# Fitting an antibody Fv to the WGR domain of chicken PARP1

An acidic helix poses an awkward chemical problem. Its carboxylates are costly to remove from water, and the few nonpolar side chains between them offer little surface to bury. This antibody Fv faced such a helix, with its neighbouring strand and loops, on the WGR domain of poly [ADP-ribose] polymerase 1 from Gallus gallus. Every structure and outcome here reflects a computational prediction of the interface, and none was measured at the bench.

Target sequence: SAHVFEKGGKIFSATLGLVDIVKGTNSYYKLQLLEDDRESRYWVFRSWGRVGTVIGSNKLEQMPSKEDAVEHFLNLYEEKTGNSWHSKNFTKYPKKF

Starting design: VH: EVQLVESGGGLVQPGRSLRLSCTASGFNLSLKVMDWVRQAPGKGLEWVAEIRFKVLNNHTEYAESVKGRFTISRDDSKSIVYLQMNSLRTEDTALYYCTRDRLYVDGGLPNYALDVWGKGTTVTVSS VL: DIQMTQSPSSVSASVGDRVTITCRASQSIDSALNWYQQKPGKAPKLLIYKASTLQSGVPSRFSGSGSGTDFTLTISSLQPEDFASYFCQQGYSKPLTFGGGTKVEME

Predicted complex (target, then binder):
């Protein structure tokens, strides 16, 4: 009953991976901004864990507005990657996705 | 490395206009909500205006005390935020700060905080 | 509009003292309370957000507590660089509003 939010040619969904060769781990982080199919309701969805295991969790946060949902999504993306969502050049940072 | 630098303050007579500029560096302005906050001499802080970013149609909001007289705008290509102040009054006299408005969320509960501040630019409205 | 009442308006204190500043909101703001430090002639600096979370680089002698309407900023052992003005700000809803400030000055 909800879909991934799209605006300005951008689909607000990211699936990120982080490989730590020293620890031997392969982590994932999925981030989506969701819009209700019929009403003005918005959620930010996160899912994370280790690839190929049962280790992980998720979080679904209903946001009080579209504007808050968009800003929360953008902040999470920057926190996890060190990059701005609309960055033309992606820079890989240590210990970040 | 993140920096906000305001300019355009000065002494003006009541009824006149002034435009403040805020130059941002060290971060991508185009995805950030930006605010103006002022501080009258010897007084506390008063939120003045905000502008959201392009994905949110650059939506603006104003304090009731300045609504209809002040206009906030942005030029993301130049990394500048503006505050156009028309019909200035003596009570508009203050040090004006450009600020970055950051949303923090816990369990869907928003908290707006001003995580980066410029040094401010002084506006004096006097006869 | 949510009004913020801050007390005291000033505190005379010595290095090493424990300093407590309080802030009250006119309605519940959950934990959406931020604290700023402003040194003379300088811009405010974000110190604490979400009532109790220290901004990066803020010394652990600073702490915040509270929820709902009543909030407290505590400096456990005042240092020379802590003489400044402190402001609370509710981040719950627009317009953003600030407390009147507390000046912490050398006795």
């Amino acid at each position: 009953s909800a879909h991934v939010f799209e605006k300005g040619g951008k689909i607000f969904s990211a699936t990120l991976g982080l490989v730590d060769i020293v620890k031997g781990t392969n982590s994932y982080y999925k981030l989506q901004l969701l819009e209700d199919d019929r009403e003005s309701r918005y959620w930010v969805f996160r899912s994370w864990g280790r690839v190929g295991t049962v280790i992980g969790s998720n979080k679904l946060e209903q946001m009080p507005s579209k504007e808050d949902a968009v800003e929360h999504f953008l902040n999470l993306y920057e926190e996890k990657t060190g990059n701005s969502w609309h960055s033309k050049n992606f820079t890989k940072y240590p210990k970040k996705f | 490395e993140v920096q906000l630098v305001e300019s355009g303050g000065g002494l003006v007579q009541p009824g006149r206009s002034l435009r403040l500029s805020c130059t941002a560096s060290g971060f991508n302005l185009s995805l950030k909500v930006m605010d103006w906050v002022r501080q009258a001499p010897g007084k506390g802080l008063e939120w003045v205006a905000e502008i959201r970013f392009k994905v949110l149609n650059n939506h603006t909001e104003y304090a009731e005390s300045v609504k209809g007289r002040f206009t906030i705008s942005r030029d993301d290509s130049k990394s500048i935020v503006y505050l156009q102040m028309n019909s200035l009054r003596t009570e508009d006299t203050a040090l004006y700060y450009c600020t970055r408005d950051r949303l923090y969320v816990d369990g869907g509960l928003p908290n707006y905080a001003l995580d980066v501040w410029g040094k401010g630019t002084t506006v004096t409205v006097s006869s | 509009d949510i009004q913020m009442t801050q007390s005291p308006s000033s505190v005379s204190a010595s290095v090493g003292d424990r300093v407590t500043i309080t802030c009250r909101a006119s309605q519940s703001i959950d934990s959406a309370l931020n604290w700023y430090q402003q040194k003379p002639g300088k811009a405010p600096k974000l110190l604490i957000y979400k009532a109790s979370t220290l901004q990066s680089g803020v010394p652990s002698r600073f702490s915040g507590s509270g929820s709902g309407t009543d909030f407290t900023l505590t400096i456990s052992s005042l240092q020379p660089e802590d003489f400044a003005s402190y402001f609370c700000q509710q981040g719950y809803s627009k317009p953003l509003t600030f407390g009147g400030g507390t000046k912490v000055e050398m006795e």

Residues are numbered sequentially along each chain, without an antibody numbering scheme.

Step 1. The heavy-chain substitutions p.Val55Ile, p.Asp101Phe and p.Leu103Phe were made together. Val55, in CDR-H2, had a backbone hydrogen bond to target Lys7. In CDR-H3, Asp101 grazed target Glu71, while Leu103 lay against target Asp68 and Glu71 and made backbone hydrogen bonds to Glu71 and Asn75. The predicted effect was negative, and the starting design stayed. No reliable pose emerged, so there were no new contacts to interpret. The aromatic rings may have been too bulky, but the blame could not be divided.

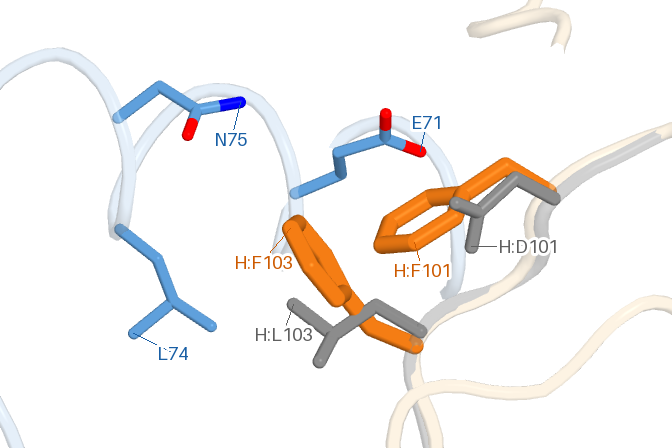
Heavy-chain p.Leu103Phe and p.Asp101Phe with target Glu71, Leu74 and Asn75, the old binder overlaid on the new pose, with old side chains gray, new ones orange and target residues blue. Here and below, any dashes link polar atoms that lie close in one sampled model; the discussion ignores those that don't recur across predictions.

Step 2. Heavy-chain p.Leu31Trp was paired with p.Arg102Leu. Leu31, in CDR-H1, rested on target Ser84 and His86, and Arg102, in CDR-H3, lightly brushed target Glu71 and Asn75. The pair scored below the starting design and was dropped. The complex could not be modelled with confidence, leaving the large indole and the loss of positive charge near an acidic helix as possible causes.

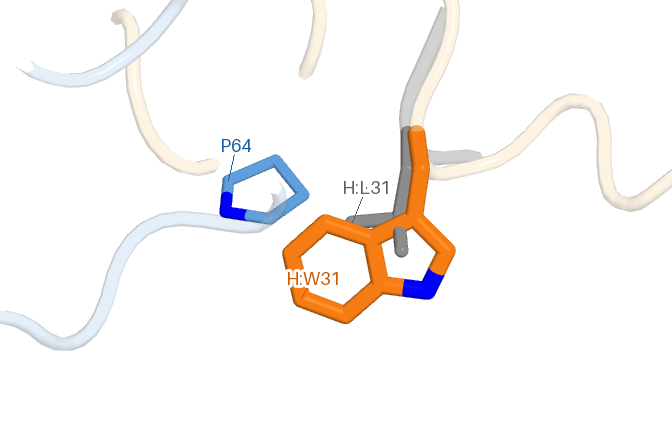
Heavy-chain p.Leu31Trp with target Pro64, the old binder overlaid on the new pose.

Step 3. Heavy-chain p.Leu31Asp replaced the same leucine, alongside p.Arg52Glu in CDR-H2. Arg52 lay against target Glu67 and formed a salt bridge with Glu71. The variant scored about level with the start and was not kept. Asp31 hydrogen-bonded to target Ser84 and touched Leu74 and His86, though it sat near the like charge of Glu78. Heavy-chain Glu52 faced another carboxylate, target Glu67, so repulsion may have cancelled a gain elsewhere.

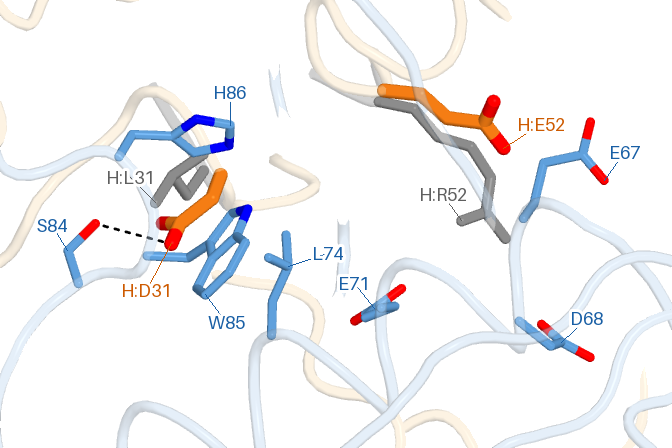
Heavy-chain p.Leu31Asp and p.Arg52Glu with target Glu67, Glu71, Leu74, Ser84 and His86.

Step 4. Heavy-chain p.Leu31Asp was tried alone, again removing the leucine from target Ser84 and His86. The predicted effect was positive, making this the best design so far. Asp31 and heavy-chain Asn28 both gained hydrogen bonds to target Ser84. These apparently outweighed the nearness of target Glu78 and the loss of the salt bridge from heavy-chain Arg52. A small polar residue seemed to suit this loop, and the comparison suggested that p.Arg52Glu had been a cost in step 3.

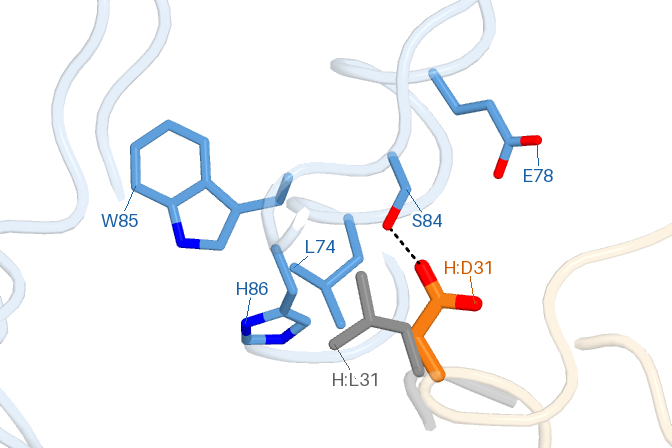
Heavy-chain p.Leu31Asp with target Leu74, Glu78, Ser84, Trp85 and His86.

Step 5. Heavy-chain p.Val55Leu lengthened a residue whose only steady contact was its backbone hydrogen bond to target Lys7. It scored above the best design so far and was carried forward. Leu55 kept that bond and settled against target Lys7, Phe12 and Val70. The extra reach probably let it bury a nonpolar patch that valine had left uncovered.

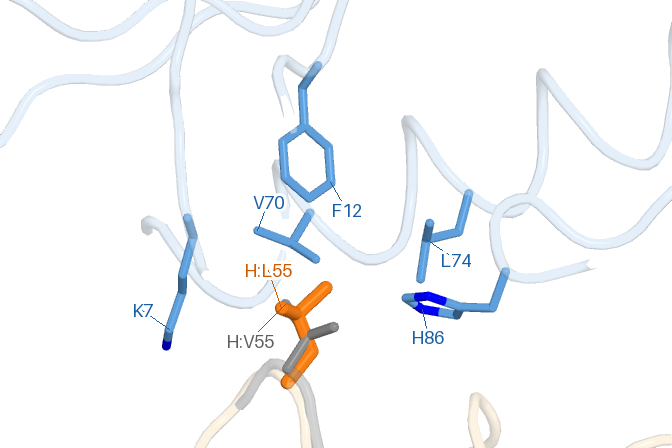
Heavy-chain p.Val55Leu with target Lys7, Phe12, Val70, Leu74 and His86.

Step 6. In CDR-H1, heavy-chain p.Asn28Thr changed a residue whose contact with target Ser84 was by now marginal. The predicted effect was neutral, and asparagine stayed. Thr28 leaned on Ser84, but this small peripheral contact seemed to add little.

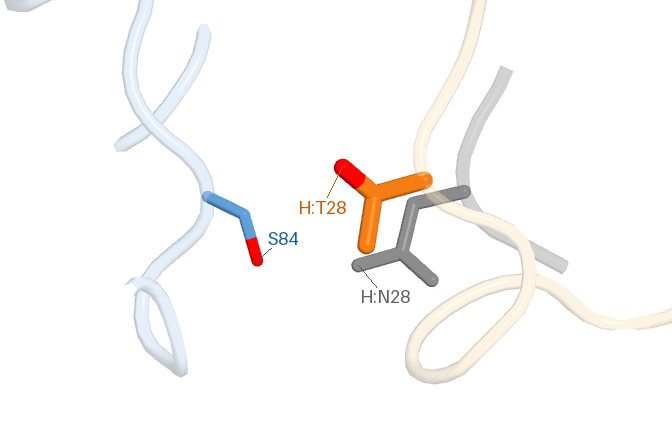
Heavy-chain p.Asn28Thr with target Ser84.

Step 7. Heavy-chain p.Lys32Arg altered the CDR-H1 residue that formed a salt bridge with target Glu78. The result fell below the best design so far, so lysine was retained. Arg32 preserved the bridge, but other heavy-chain contacts shifted: Asp31 met target Leu74, Arg52 bridged to target Glu67, Phe53 met target Glu71, and Leu55 left target Val70. The larger guanidinium group may have nudged the loops out of register, although these mixed changes gave no clear explanation.

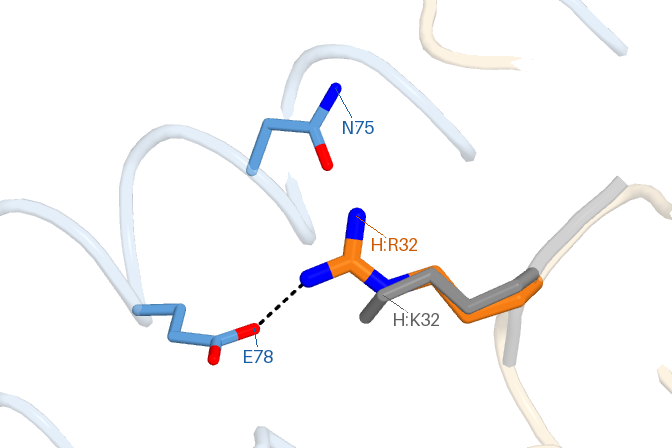
Heavy-chain p.Lys32Arg with target Asn75 and Glu78.

Step 8. Heavy-chain p.Asp115Ala in CDR-H3 and light-chain p.Asp30Ser in CDR-L1 removed carboxylates that had no lasting contact with the target. The prediction hardly moved, and neither was kept. The new residues also stayed clear of the target, while heavy-chain Phe53 lost touch with target Val70. Trimming negative charge away from the interface appeared to offer little.

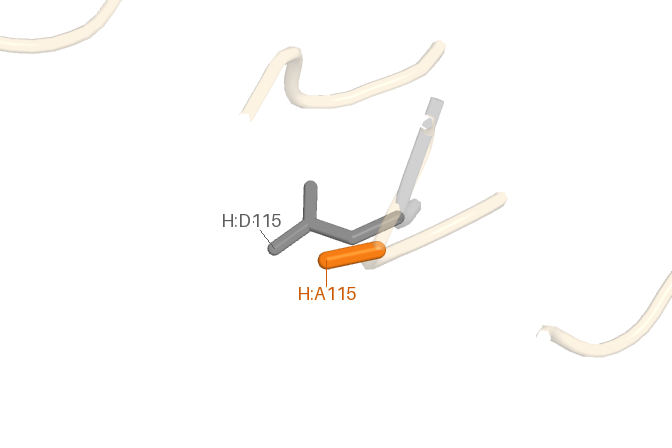
Heavy-chain p.Asp115Ala, with no target residue near enough to be drawn.

Step 9. Heavy-chain p.Gly107Asp added a side chain where CDR-H3 made a backbone hydrogen bond to Glu61 on the target strand. It scored on a par with the best design so far and was set aside. Asp107 kept the bond and formed a salt bridge with target Lys59, but also approached the negative charge of Glu61. Attraction and repulsion plausibly balanced, and heavy-chain Arg52 and Phe53 each lost some packing.

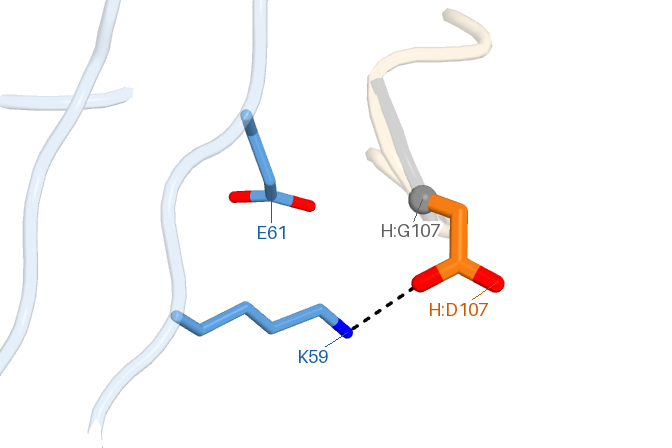
Heavy-chain p.Gly107Asp with target Lys59 and Glu61.

Step 10. Heavy-chain p.Leu103Phe was made on its own. Leu103 sat against target Asp68, Glu71 and His72, with backbone hydrogen bonds to Glu71 and Asn75. The predicted effect was strongly negative, and leucine remained. With no trustworthy pose, the reason could only be inferred: a rigid ring may not fit where the backbone must also approach the helix. This substitution could likewise have contributed to the decline in step 1.

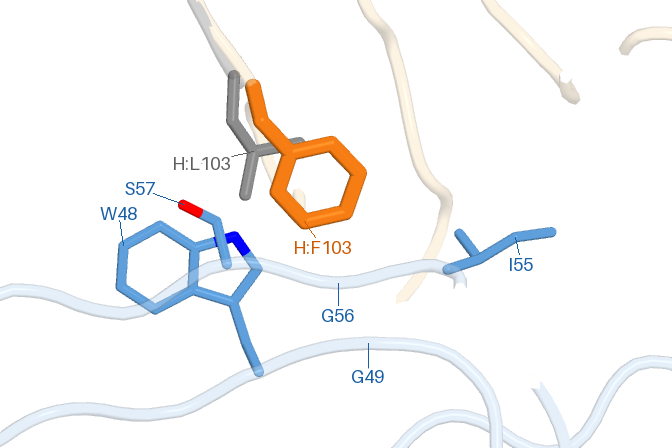
Heavy-chain p.Leu103Phe with target Trp48, Gly49, Ile55, Gly56 and Ser57, the old binder overlaid on the new pose.

Step 11. Heavy-chain p.Leu55Phe put a ring where leucine touched target Lys7, Phe12 and Val70. The two designs scored about alike, so leucine stayed. Phe55 held those contacts and the backbone bond, and also reached target Phe5 and His86. Elsewhere in the heavy chain, Arg102 gained a salt bridge to target Glu79, while Arg52 and Phe53 slipped off target Glu67 and Val70, respectively. The ring seemed to trade some contacts for others.

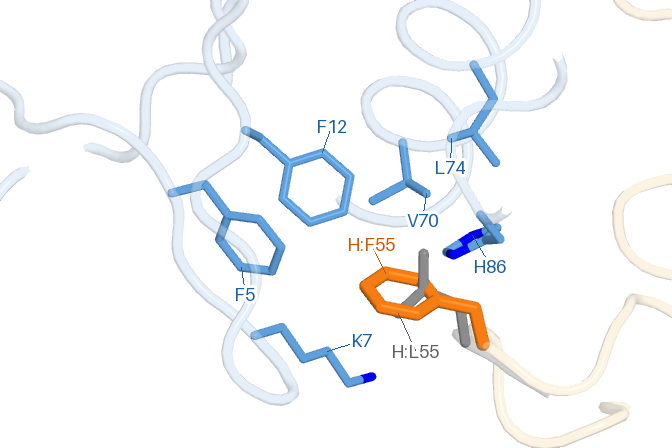
Heavy-chain p.Leu55Phe with target Phe5, Lys7, Phe12, Val70 and His86.

Step 12. Heavy-chain p.Asn28Thr and p.Ser30Asp in CDR-H1 were combined with light-chain p.Lys94Arg in CDR-L3. Of the old residues, only Asn28 had even a faint contact, with target Ser84. The predicted effect was slightly positive, and all three were carried forward. Thr28 only skimmed Ser84 and the others found no steady partner, so the contacts did not explain the gain.

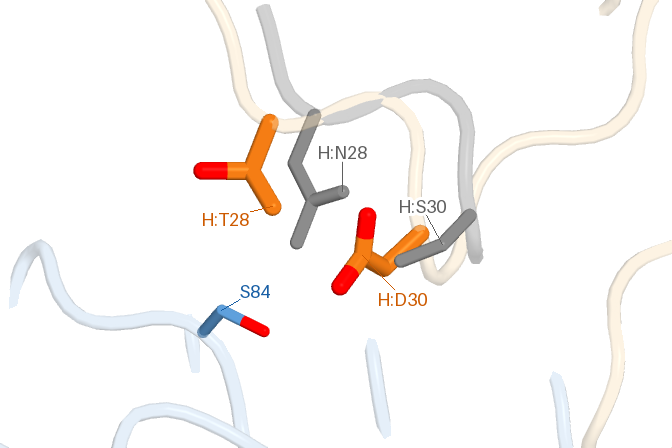
Heavy-chain p.Asn28Thr and p.Ser30Asp with target Ser84.

Step 13. Heavy-chain p.Asn57Asp in CDR-H2 came with light-chain p.Pro95Ala in CDR-L3. Asn57 just reached target Lys7, and Pro95 had no stable target contact. Scoring slightly above the best design so far, the pair was adopted. Asp57 formed a salt bridge with target Lys7, and light-chain Arg94 formed one with target Glu71. Heavy-chain Asp31 and Tyr112 added packing against target His86 and Asp68, respectively. Charge pairing probably helped, and removing proline may have freed the adjacent arginine, but neither substitution was tested alone.

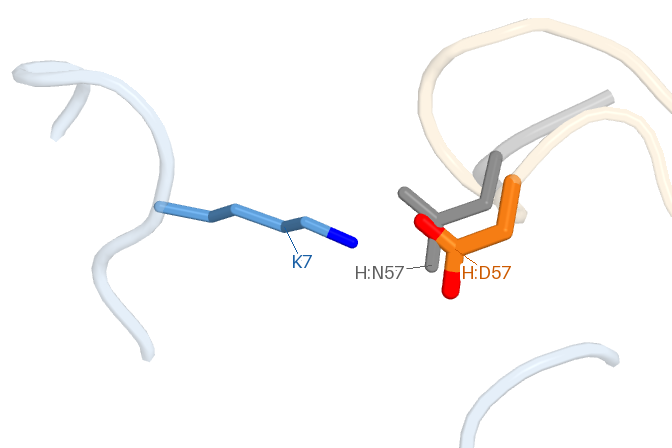
Heavy-chain p.Asn57Asp with target Lys7.

Step 14. Heavy-chain p.His59Asn and p.Arg102Asn were introduced together. His59, in CDR-H2, had no regular target partner, and Arg102 grazed target Glu71 and Asn75. The predicted effect was negative, and both were discarded. The asparagines made much the same contacts as before. Among other shifts, target Glu71 lost its salt bridge with light-chain Arg94 and gained hydrogen bonds to heavy-chain Leu103 and Tyr112. Losing that bridge, or the positive charge at position 102 as in step 2, may have mattered.

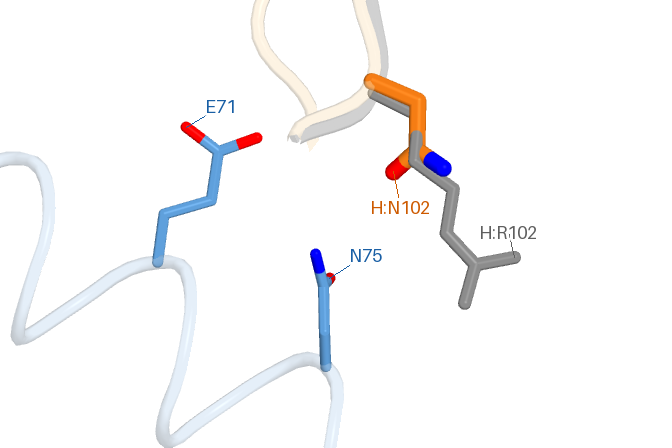
Heavy-chain p.Arg102Asn with target Glu71 and Asn75.

Step 15. The heavy chain received p.Thr28Asn, p.Gly107His and p.Pro110Phe. Thr28 brushed target Ser84, Gly107 made its backbone bond to target Glu61, and Pro110, also in CDR-H3, rested on target Pro64. This combination scored below the best design so far and was not adopted. Asn28 hydrogen-bonded to target Ser84 and Phe110 covered target Met63 and Pro64, but His107 lost the backbone bond. Despite some gains elsewhere, heavy-chain Leu55, Leu103 and Val105 lost packing against target Val70, His72 and Met63, respectively. The added bulk may have displaced CDR-H3, though no substitution could be singled out.

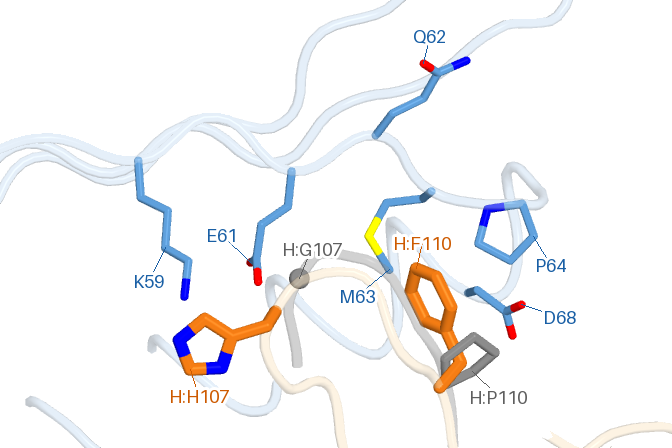
Heavy-chain p.Pro110Phe and p.Gly107His with target Lys59, Glu61, Met63 and Pro64.

The best design overall came from step 13. It carried heavy-chain p.Asn28Thr, p.Ser30Asp, p.Leu31Asp, p.Val55Leu and p.Asn57Asp, with light-chain p.Lys94Arg and p.Pro95Ala. It scored far above the start, and its interface was predicted with moderate confidence.

Final design: VH: EVQLVESGGGLVQPGRSLRLSCTASGFTLDDKVMDWVRQAPGKGLEWVAEIRFKLLDNHTEYAESVKGRFTISRDDSKSIVYLQMNSLRTEDTALYYCTRDRLYVDGGLPNYALDVWGKGTTVTVSS VL: DIQMTQSPSSVSASVGDRVTITCRASQSIDSALNWYQQKPGKAPKLLIYKASTLQSGVPSRFSGSGSGTDFTLTISSLQPEDFASYFCQQGYSRALTFGGGTKVEME

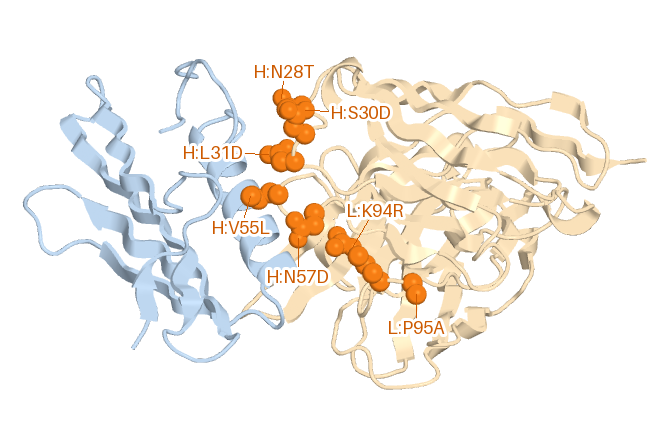
The whole final complex, with the target pale blue, the binder pale orange and the side chains that differ from the start as orange spheres.

Against this target, the predictions favored moderately sized nonpolar residues surrounded by well-placed polar ones. The clearest gains were heavy-chain Asp31 beside the target's Ser84 loop and heavy-chain Leu55 on the patch around target Phe12 and Val70, where phenylalanine offered no further benefit. Heavy-chain Phe53, Leu56, Leu103, Val105 and Pro110 supplied the other nonpolar packing, while Gly107 and Gly108 held target Glu61 through backbone bonds and heavy-chain Tyr112 bonded to target Asp68. The favored design paired heavy-chain Lys32 with target Glu78, heavy-chain Asp57 with target Lys7, and light-chain Arg94 with target Glu71.

In the heavy chain, the predictions argued most strongly against phenylalanine at 103, and also against arginine at 32. Combined substitutions gave weaker grounds for avoiding tryptophan at 31, glutamate at 52, loss of Arg102 and added bulk along CDR-H3. More contacts did not reliably mean better predicted binding, so each new one had to be weighed against those it disturbed.